Substitutions in a minibinder against a folate pathway kinase

The target is 2-amino-4-hydroxy-6-hydroxymethyldihydropteridine diphosphokinase from Actinomycetota.

Target sequence: MNSTPAVLALGANLGDPMAALKGAIAALSQHPKIVITSVSSIYQTDPVGGPEQGAYLNAVLLAQTTLTAHALLDAVHEIENTWFRTREVRWGPRTLDIDVITFGELIATDEVLTLPHPRAQEREFVLVPWLEIDPAAMLPGVGPVRELPAAKSFEGVRLIQALPFAELQP

Starting binder sequence: MTRLERLKARLEEEMEGHVALMEKLFDAYREAKGNERRQERIADAIRGVGRAYGLLFADLIREIREEEAR

Predicted structure:
């Protein structure tokens, strides 16, 4: 009743990216004000995007939350930071990213938050997994996700594992 | 083999089949480069297969959870 649907995008590329994604999903599932309602398959993005890249692994989650948009952003940042500390990666690049893609139909921009995520509509690795779990997905201020060019292309992504991690965890 | 063990084995088998089929579809999509009509049909198949497997997984997971609760 007081919950807001949110779309979260997860990415990991260094060390053990599958463990990073599993850890993030578990941490989100355990948050008292976040309920994960769907988890996409795991996709791999080719490492063309950067000089220090291994392959990226990506997934998208649908969630319901009683947090505000800023509080949700803080929560995902805390999960990212906890993962970094637990792995003891000294000066290495970040190995886990959690982006807030949408928060209800909110369209907002301030110094720390831009919703919907400003680059989501250009990213196959967000839109393809999102449409897998929500064919009717809408990007506020933009329109139906299925009509976006990046959502219609499968050149840069491959499905590599069909395991919805949160639904399989006890 | 218990019912729970059979359900989990079925889920693992279906997950492997999903990945194998999608790999073929993604390869076919890339091979169709330059043929927009064919690429769109393959894209529709990718989305349709994804939805069908998603429903299957949800059903199997629900049955597994019900069996674990008995």
């Amino acid at each position: 009743m007081n919950s807001t649907p949110a779309v979260l995008a997860l990415g990991a590329n260094l060390g053990d990216p599958m463990a990073a994604l599993k850890g993030a999903i578990a941490a989100l599932s355990q948050h008292p004000k976040i309920v994960i309602t769907s988890v996409s398959s795991i996709y791999q993005t080719d490492p063309v995007g950067g000089p220090e890249q291994g392959a990226y692994l990506n997934a998208v989650l649908l969630a319901q939350t009683t947090l505000t948009a800023h509080a949700l952003l803080d929560a995902v940042h805390e999960i990212e930071n906890t993962w970094f500390r637990t792995r003891e990666v000294r000066w290495g690049p970040r190995t886990l990213d959690i982006d807030v893609i949408t928060f209800g139909e909110l369209i907002a921009t301030d110094e720390v938050l831009t919703l919907p995520h400003p680059r989501a509509q250009e990213r196959e690795f967000v839109l393809v997994p999102w449409l897998e779990i929500d064919p009717a997905a809408m990007l506020p201020g933009v329109g139906p996700v299925r009509e976006l060019p990046a959502a219609k292309s499968f050149e840069g992504v491959r499905l590599i594992q069909a395991l919805p991690f949160a639904e399989l965890q006890p | 083999m218990t019912r729970l063990e059979r359900l989990k084995a079925r889920l693992e088998e279906e997950m492997e089949g999903h990945v194998a089929l999608m790999e073929k579809l993604f390869d076919a999509y890339r091979e169709a480069k330059g043929n927009e009509r064919r690429q769109e049909r393959i894209a529709d198949a990718i989305r349709g297969v994804g939805r069908a497997y998603g429903l299957l997984f949800a059903d199997l997971i629900r049955e597994i959870r019900e069996e674990e609760a008995r």

All structures and outcomes here are computed, and no experiment supports the predictions of interface quality.

Round 1 changes the binder's Tyr29 to Phe in helix 1 and Ala43 to Phe in helix 2. Predicted binding is much weaker than for the starting design, which stays the baseline. Tyr29 had hydrogen-bonded to the backbone of target Lys152, and both residues had rested against target Phe154. The variant has no reliable placement, and either the missing hydroxyl or the added bulk could be responsible.

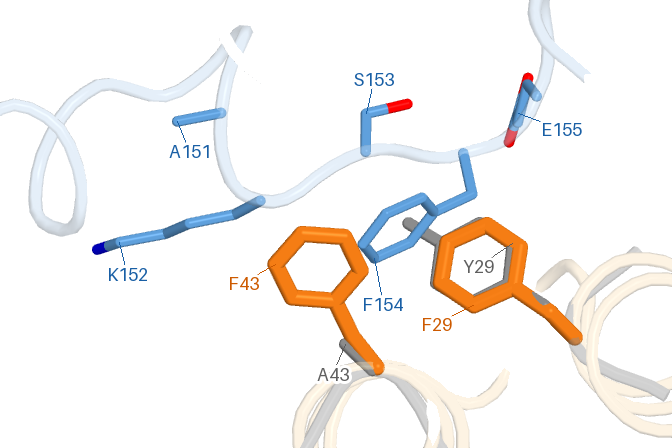
Tyr29 to Phe and Ala43 to Phe, overlaid on the earlier pose near target Lys152 and Phe154, with old side chains gray, new ones orange and target residues blue. The close-ups each come from a single predicted structure, whose polar contacts are dashed; the text counts only contacts that most of the models share.

Round 2 tries Ala43 to Phe alone, and it is far inferior by the score. Again the binder cannot be placed with confidence. In this background, a ring seems hard to accommodate where a methyl group met target Phe154.

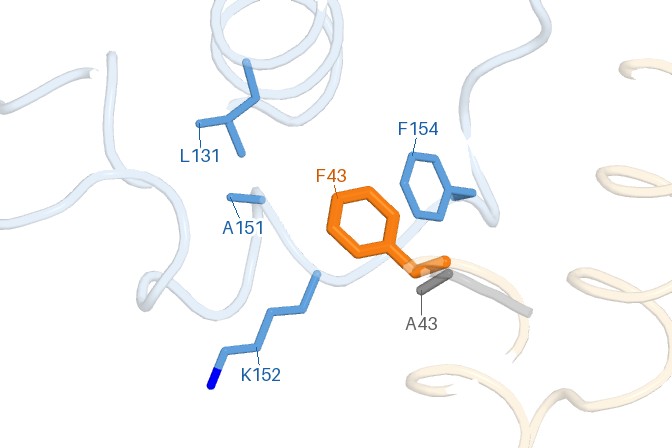
Ala43 to Phe, overlaid on the earlier pose near target Leu131, Lys152 and Phe154.

Round 3 pairs Tyr29 to His with Ile61 to Val in helix 2. Predicted binding is stronger, and both enter the baseline. His29 stays against target Phe154 and hydrogen-bonds to the backbone of Ser153 as well as Lys152, so a compact polar ring may suit this loop. Val61 rests on target Pro164, which Ile61 only grazed. The credit cannot be divided between them.

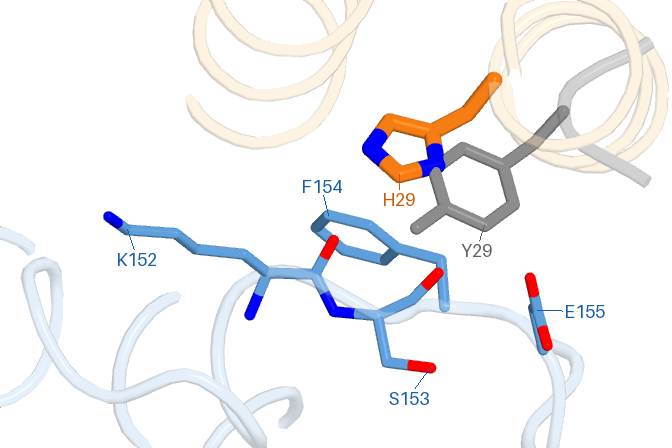
Tyr29 to His beside target Lys152, Ser153, Phe154 and Glu155.

Round 4 changes Ile46 to Leu and Arg65 to Gln, both in helix 2. The pair is far inferior by the score. Ile46 had lain against target Phe154 and Arg65 against Gln169, and no dependable pose survives. Altered branching at the first site or shorter reach at the second might explain it.

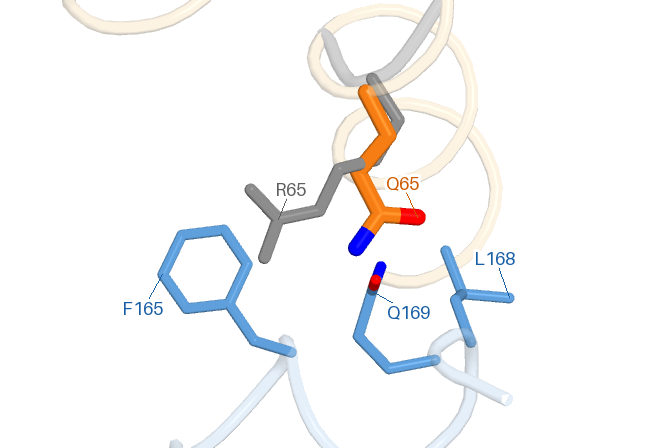
Arg65 to Gln, overlaid on the earlier pose near target Leu168 and Gln169.

Round 5 brings Glu23 to Trp in helix 1 and Asp44 to Gln in helix 2. Predicted binding is weaker. Glu23 had no lasting contact, whereas Trp23 leans on target Arg158 and hydrogen-bonds to the Leu159 backbone. Position 44 has no stable contact either way, so the contacts do not explain the decline.

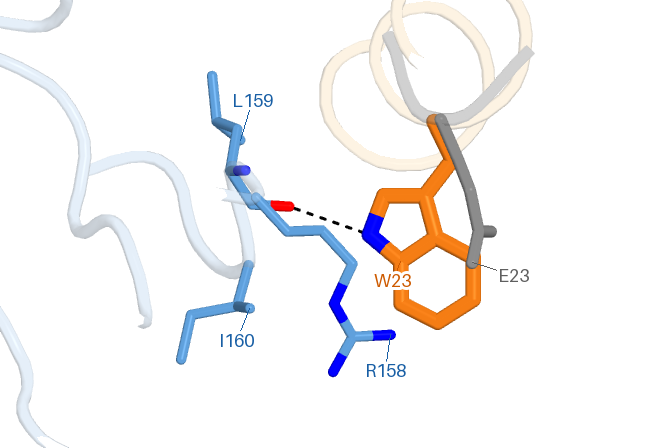
Glu23 to Trp beside target Arg158, Leu159 and Ile160.

In round 6, helix 1 takes Val19 to Tyr, and predicted binding is much weaker. Valine had sat against the target strand at Leu159, Ile160 and Gln161. The pose becomes uncertain, suggesting too little room for an aromatic ring.

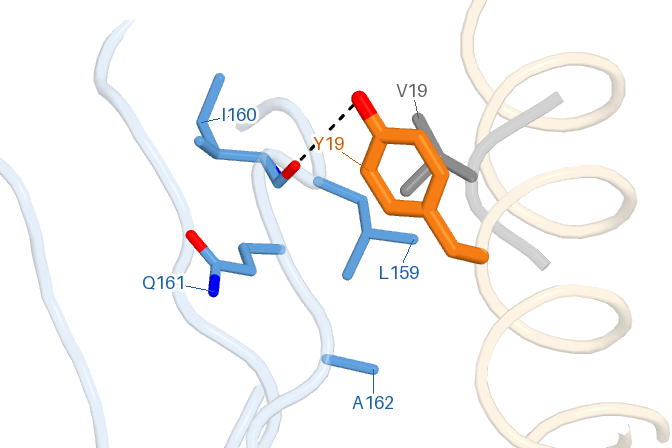
Val19 to Tyr beside target residues Leu159 through Ala162.

Round 7 combines Val19 to Ile, Ala28 to Arg in helix 1 and Arg47 to Leu in helix 2. This set is far inferior by the score. Of the original residues, only Val19 had firm contacts, with Arg47 just brushing the target around Leu131 and Arg146. With no trustworthy pose, no single culprit can be named.

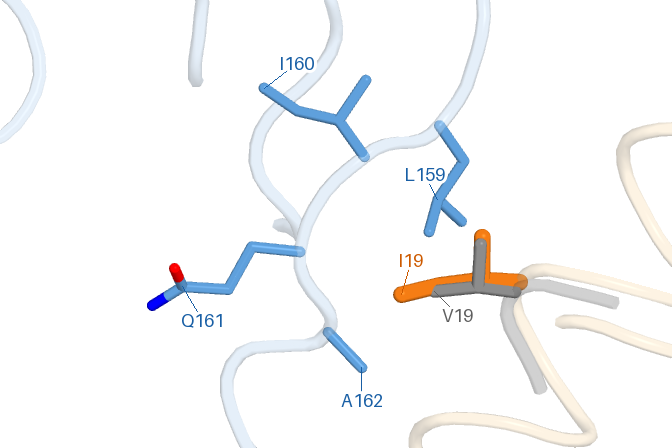
Val19 to Ile beside target residues Leu159 through Ala162.

Round 8 changes Val19 to Phe, along with Arg62 to Tyr and Arg65 to Lys in helix 2. Predicted binding is much weaker, and the placement is unreliable. Phe19 may crowd the target strand, as suspected for tyrosine. However, the substitutions also disturb Arg65's contact with target Gln169 and Arg62's faint one with Leu168.

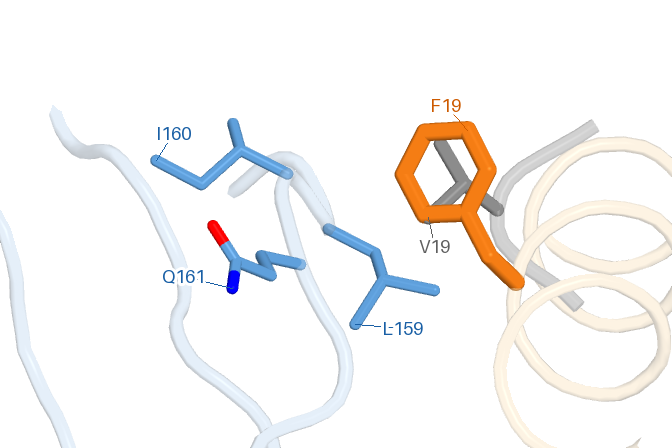
Val19 to Phe beside target Leu159, Ile160 and Gln161.

Round 9 puts Glu36 to Pro and Arg51 to Glu into helix 2. The result is far inferior by the score, with no convincing pose. Glu36 had no regular contact, and Arg51 only skimmed target Glu132 and Pro135. Proline may distort the helix, or Glu51 may be repelled by Glu132.

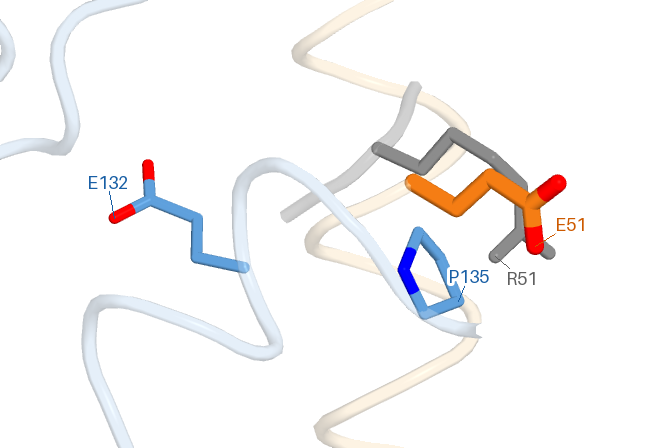
Arg51 to Glu near target Glu132 and Pro135.

Round 10 tests Glu23 to Asn alone. Predicted binding is much stronger, making this the baseline. Where glutamate made no lasting contact, Asn23 lies against target Arg158 and Leu159 and hydrogen-bonds to the Leu159 backbone. The binder's Arg30 also gains a bond to the backbone of target Val157. Trp23 reached the same Leu159 backbone, so the advantage may lie in doing so with a small amide that lets the helix sit close.

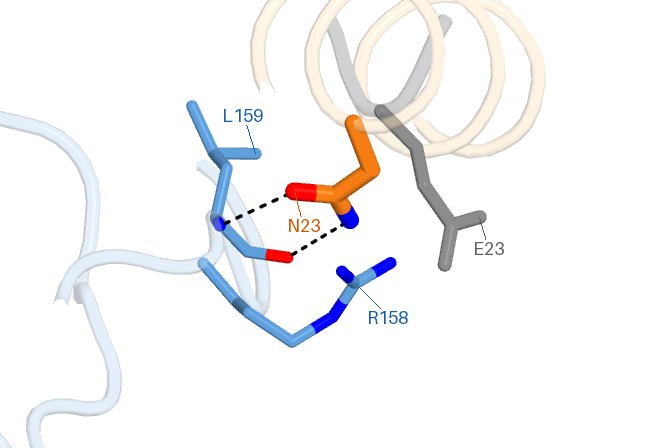
Glu23 to Asn beside target Arg158 and Leu159.

Round 11 changes Val19 to Asp and Phe26 to Trp, both in helix 1. It is far inferior by the score, and the pose is no longer credible. Val19 had touched target Leu159, while Phe26 had nestled among Tyr43, Phe154, Val157 and Arg158. A charge against leucine and an oversized ring are both plausible liabilities.

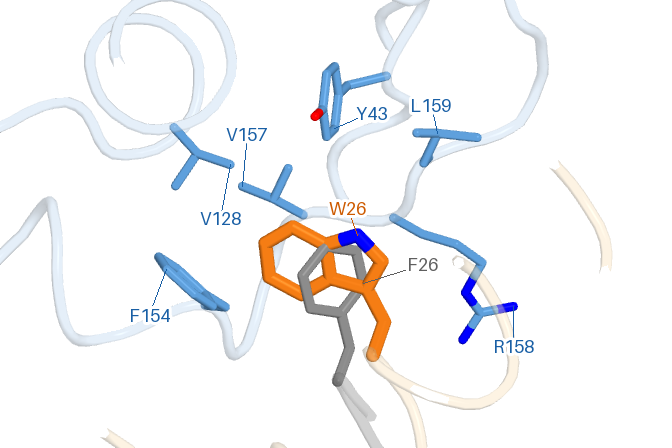
Phe26 to Trp among target Tyr43, Phe154, Val157 and Arg158.

Round 12 combines Val19 to Ile, Ala43 to Phe and Gly50 to Ala in helix 2. The variant is superior by the score, and all three join the baseline. Ile19 extends valine's contact with target Leu159 along to Ala162. Phe43 lies against target Leu131, Arg146, Lys152 and Phe154, where alanine by now only grazed Phe154. Ala50 adds a contact with target Glu132.

Both Ile19 and Phe43 appeared in earlier losing variants, so context evidently matters. Perhaps replacing Tyr29 with the smaller histidine leaves room for Phe43, but no variant isolates that idea.

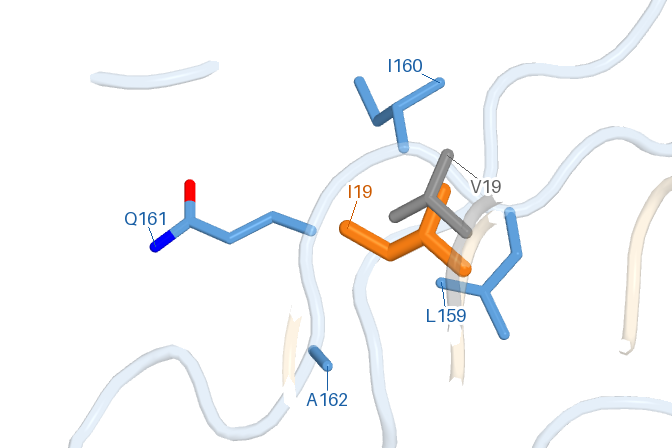
Val19 to Ile beside target residues Leu159 through Ala162.

Round 13 changes Asn23 to Tyr, His29 to Gln and Arg30 to Val, all in helix 1. Predicted binding is much weaker, with no settled placement. The old side chains had hydrogen-bonded to the target backbone: Asn23 at Leu159, His29 at Lys152, and Arg30 at Phe154 and Val157. Disturbing them together probably removes much of what aligns the helix.

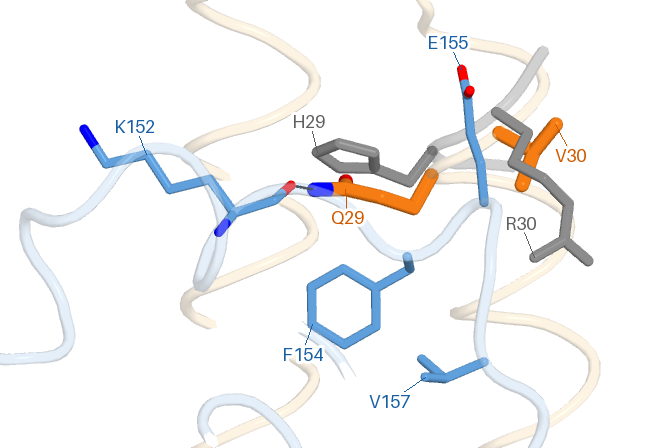
Arg30 to Val and His29 to Gln near target Lys152, Phe154, Glu155 and Val157.

Round 14 tries Phe26 to Leu, Phe43 to Met and Val61 to Gly. The combination is far inferior by the score and cannot be positioned reliably. Both rings had pressed on target Phe154, so lost aromatic packing is a likely cause. Val61 had only faint contacts, though glycine could loosen its helix.

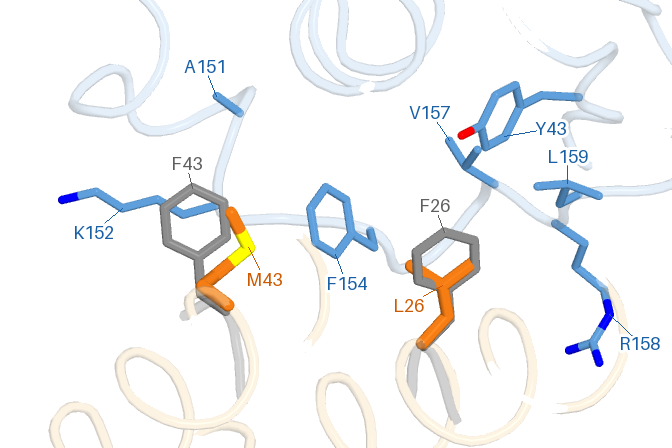
Phe26 to Leu and Phe43 to Met near target Tyr43, Lys152, Phe154 and Val157.

Round 15 changes Arg41 to Glu, Arg47 to Leu and Val61 to Ile in helix 2. Predicted binding is about the same, and the baseline stands. Leu47 trades a like charge near target Arg146 for contact with Leu131, Ile61 meets target Leu163 more firmly, and position 41 remains uninvolved. These apparent gains bring no net benefit, for reasons the contacts leave unclear.

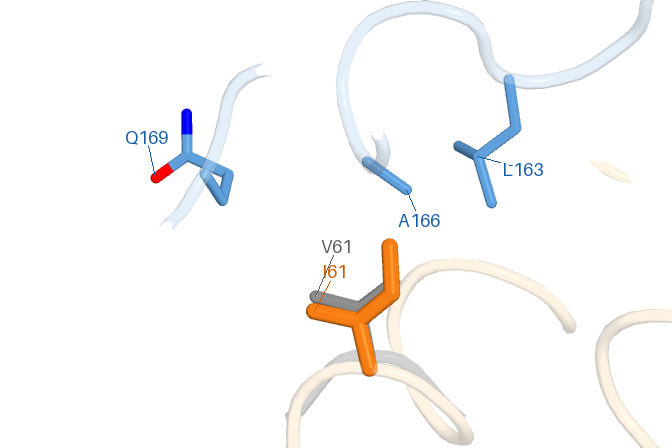
Val61 to Ile near target Leu163, Ala166 and Gln169.

Round 16 makes the single substitution Ile19 to Pro, which is far inferior by the score. Isoleucine had covered target Leu159 through Ala162, and now no pose is dependable. Proline offers less surface and lacks the backbone NH a helix needs, so it probably harms both packing and shape.

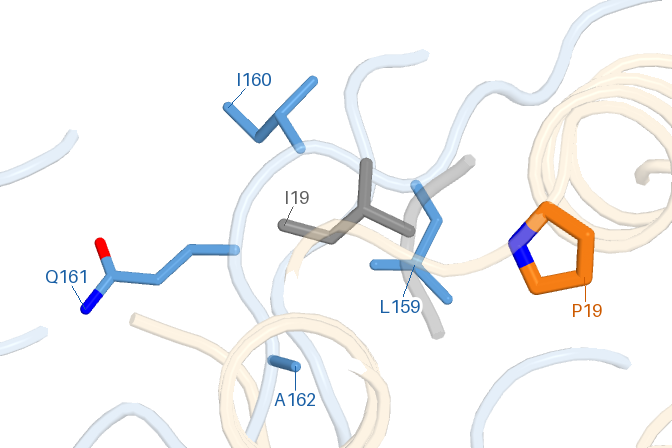
Ile19 to Pro, overlaid on the earlier pose near target residues Leu159 through Ala162.

Round 17 tests Phe26 to Leu alone, and predicted binding is much weaker. Leucine keeps the contact with target Phe154 but loses those with Tyr43 and Val157. Hydrophobicity alone seems insufficient where the broad phenyl ring bridged these residues.

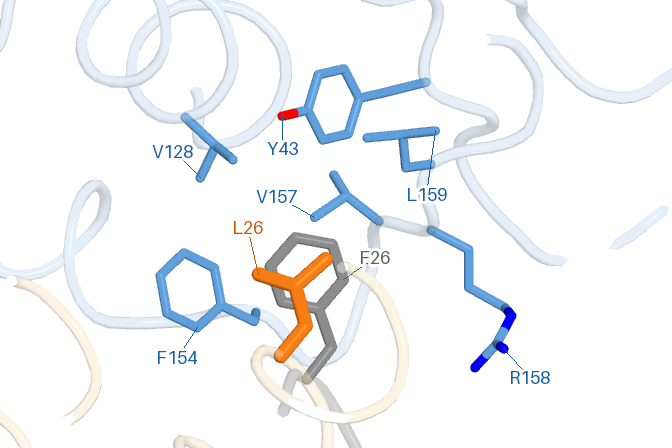
Phe26 to Leu among target Tyr43, Phe154 and Val157.

The best design overall comes from round 12, carrying Ile19, Asn23, His29, Phe43, Ala50 and Val61. It is far superior to the start by the score, with a confidently predicted interface.

Final binder sequence: MTRLERLKARLEEEMEGHIALMNKLFDAHREAKGNERRQERIFDAIRGVARAYGLLFADLVREIREEEAR

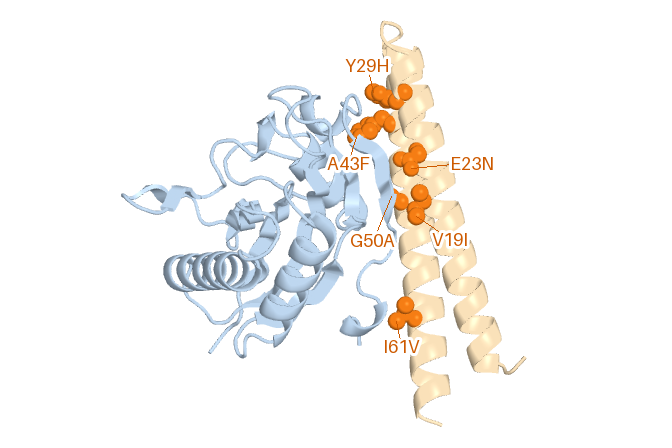
The whole final complex, with the target pale blue, the binder pale orange and side chains that differ from the start as orange spheres.

The predictions favor a binder that surrounds target Phe154 with hydrophobic side chains: Phe26, Ile46 and, in the final background, Phe43. Along the target stretch from Leu159 to Leu163, they favor a branched aliphatic residue at binder position 19, supported by Leu11, Met15, His18, Met22 and Phe57. They also favor polar groups that reach the target backbone, most clearly the small Asn23, together with His29 and Arg30. Arg65 bonds to the backbone of target Glu167 and Gln169, though it is never varied alone.

The clearest things to avoid are tyrosine or proline at binder position 19, leucine at 26, and Phe43 added alone to the starting design. Bulky rings at 23, tryptophan at 26, and aspartate or phenylalanine at 19 are also suspect, but appear only alongside other substitutions. Extra contacts do not always strengthen predicted binding, so each needs judging with its neighbors in place.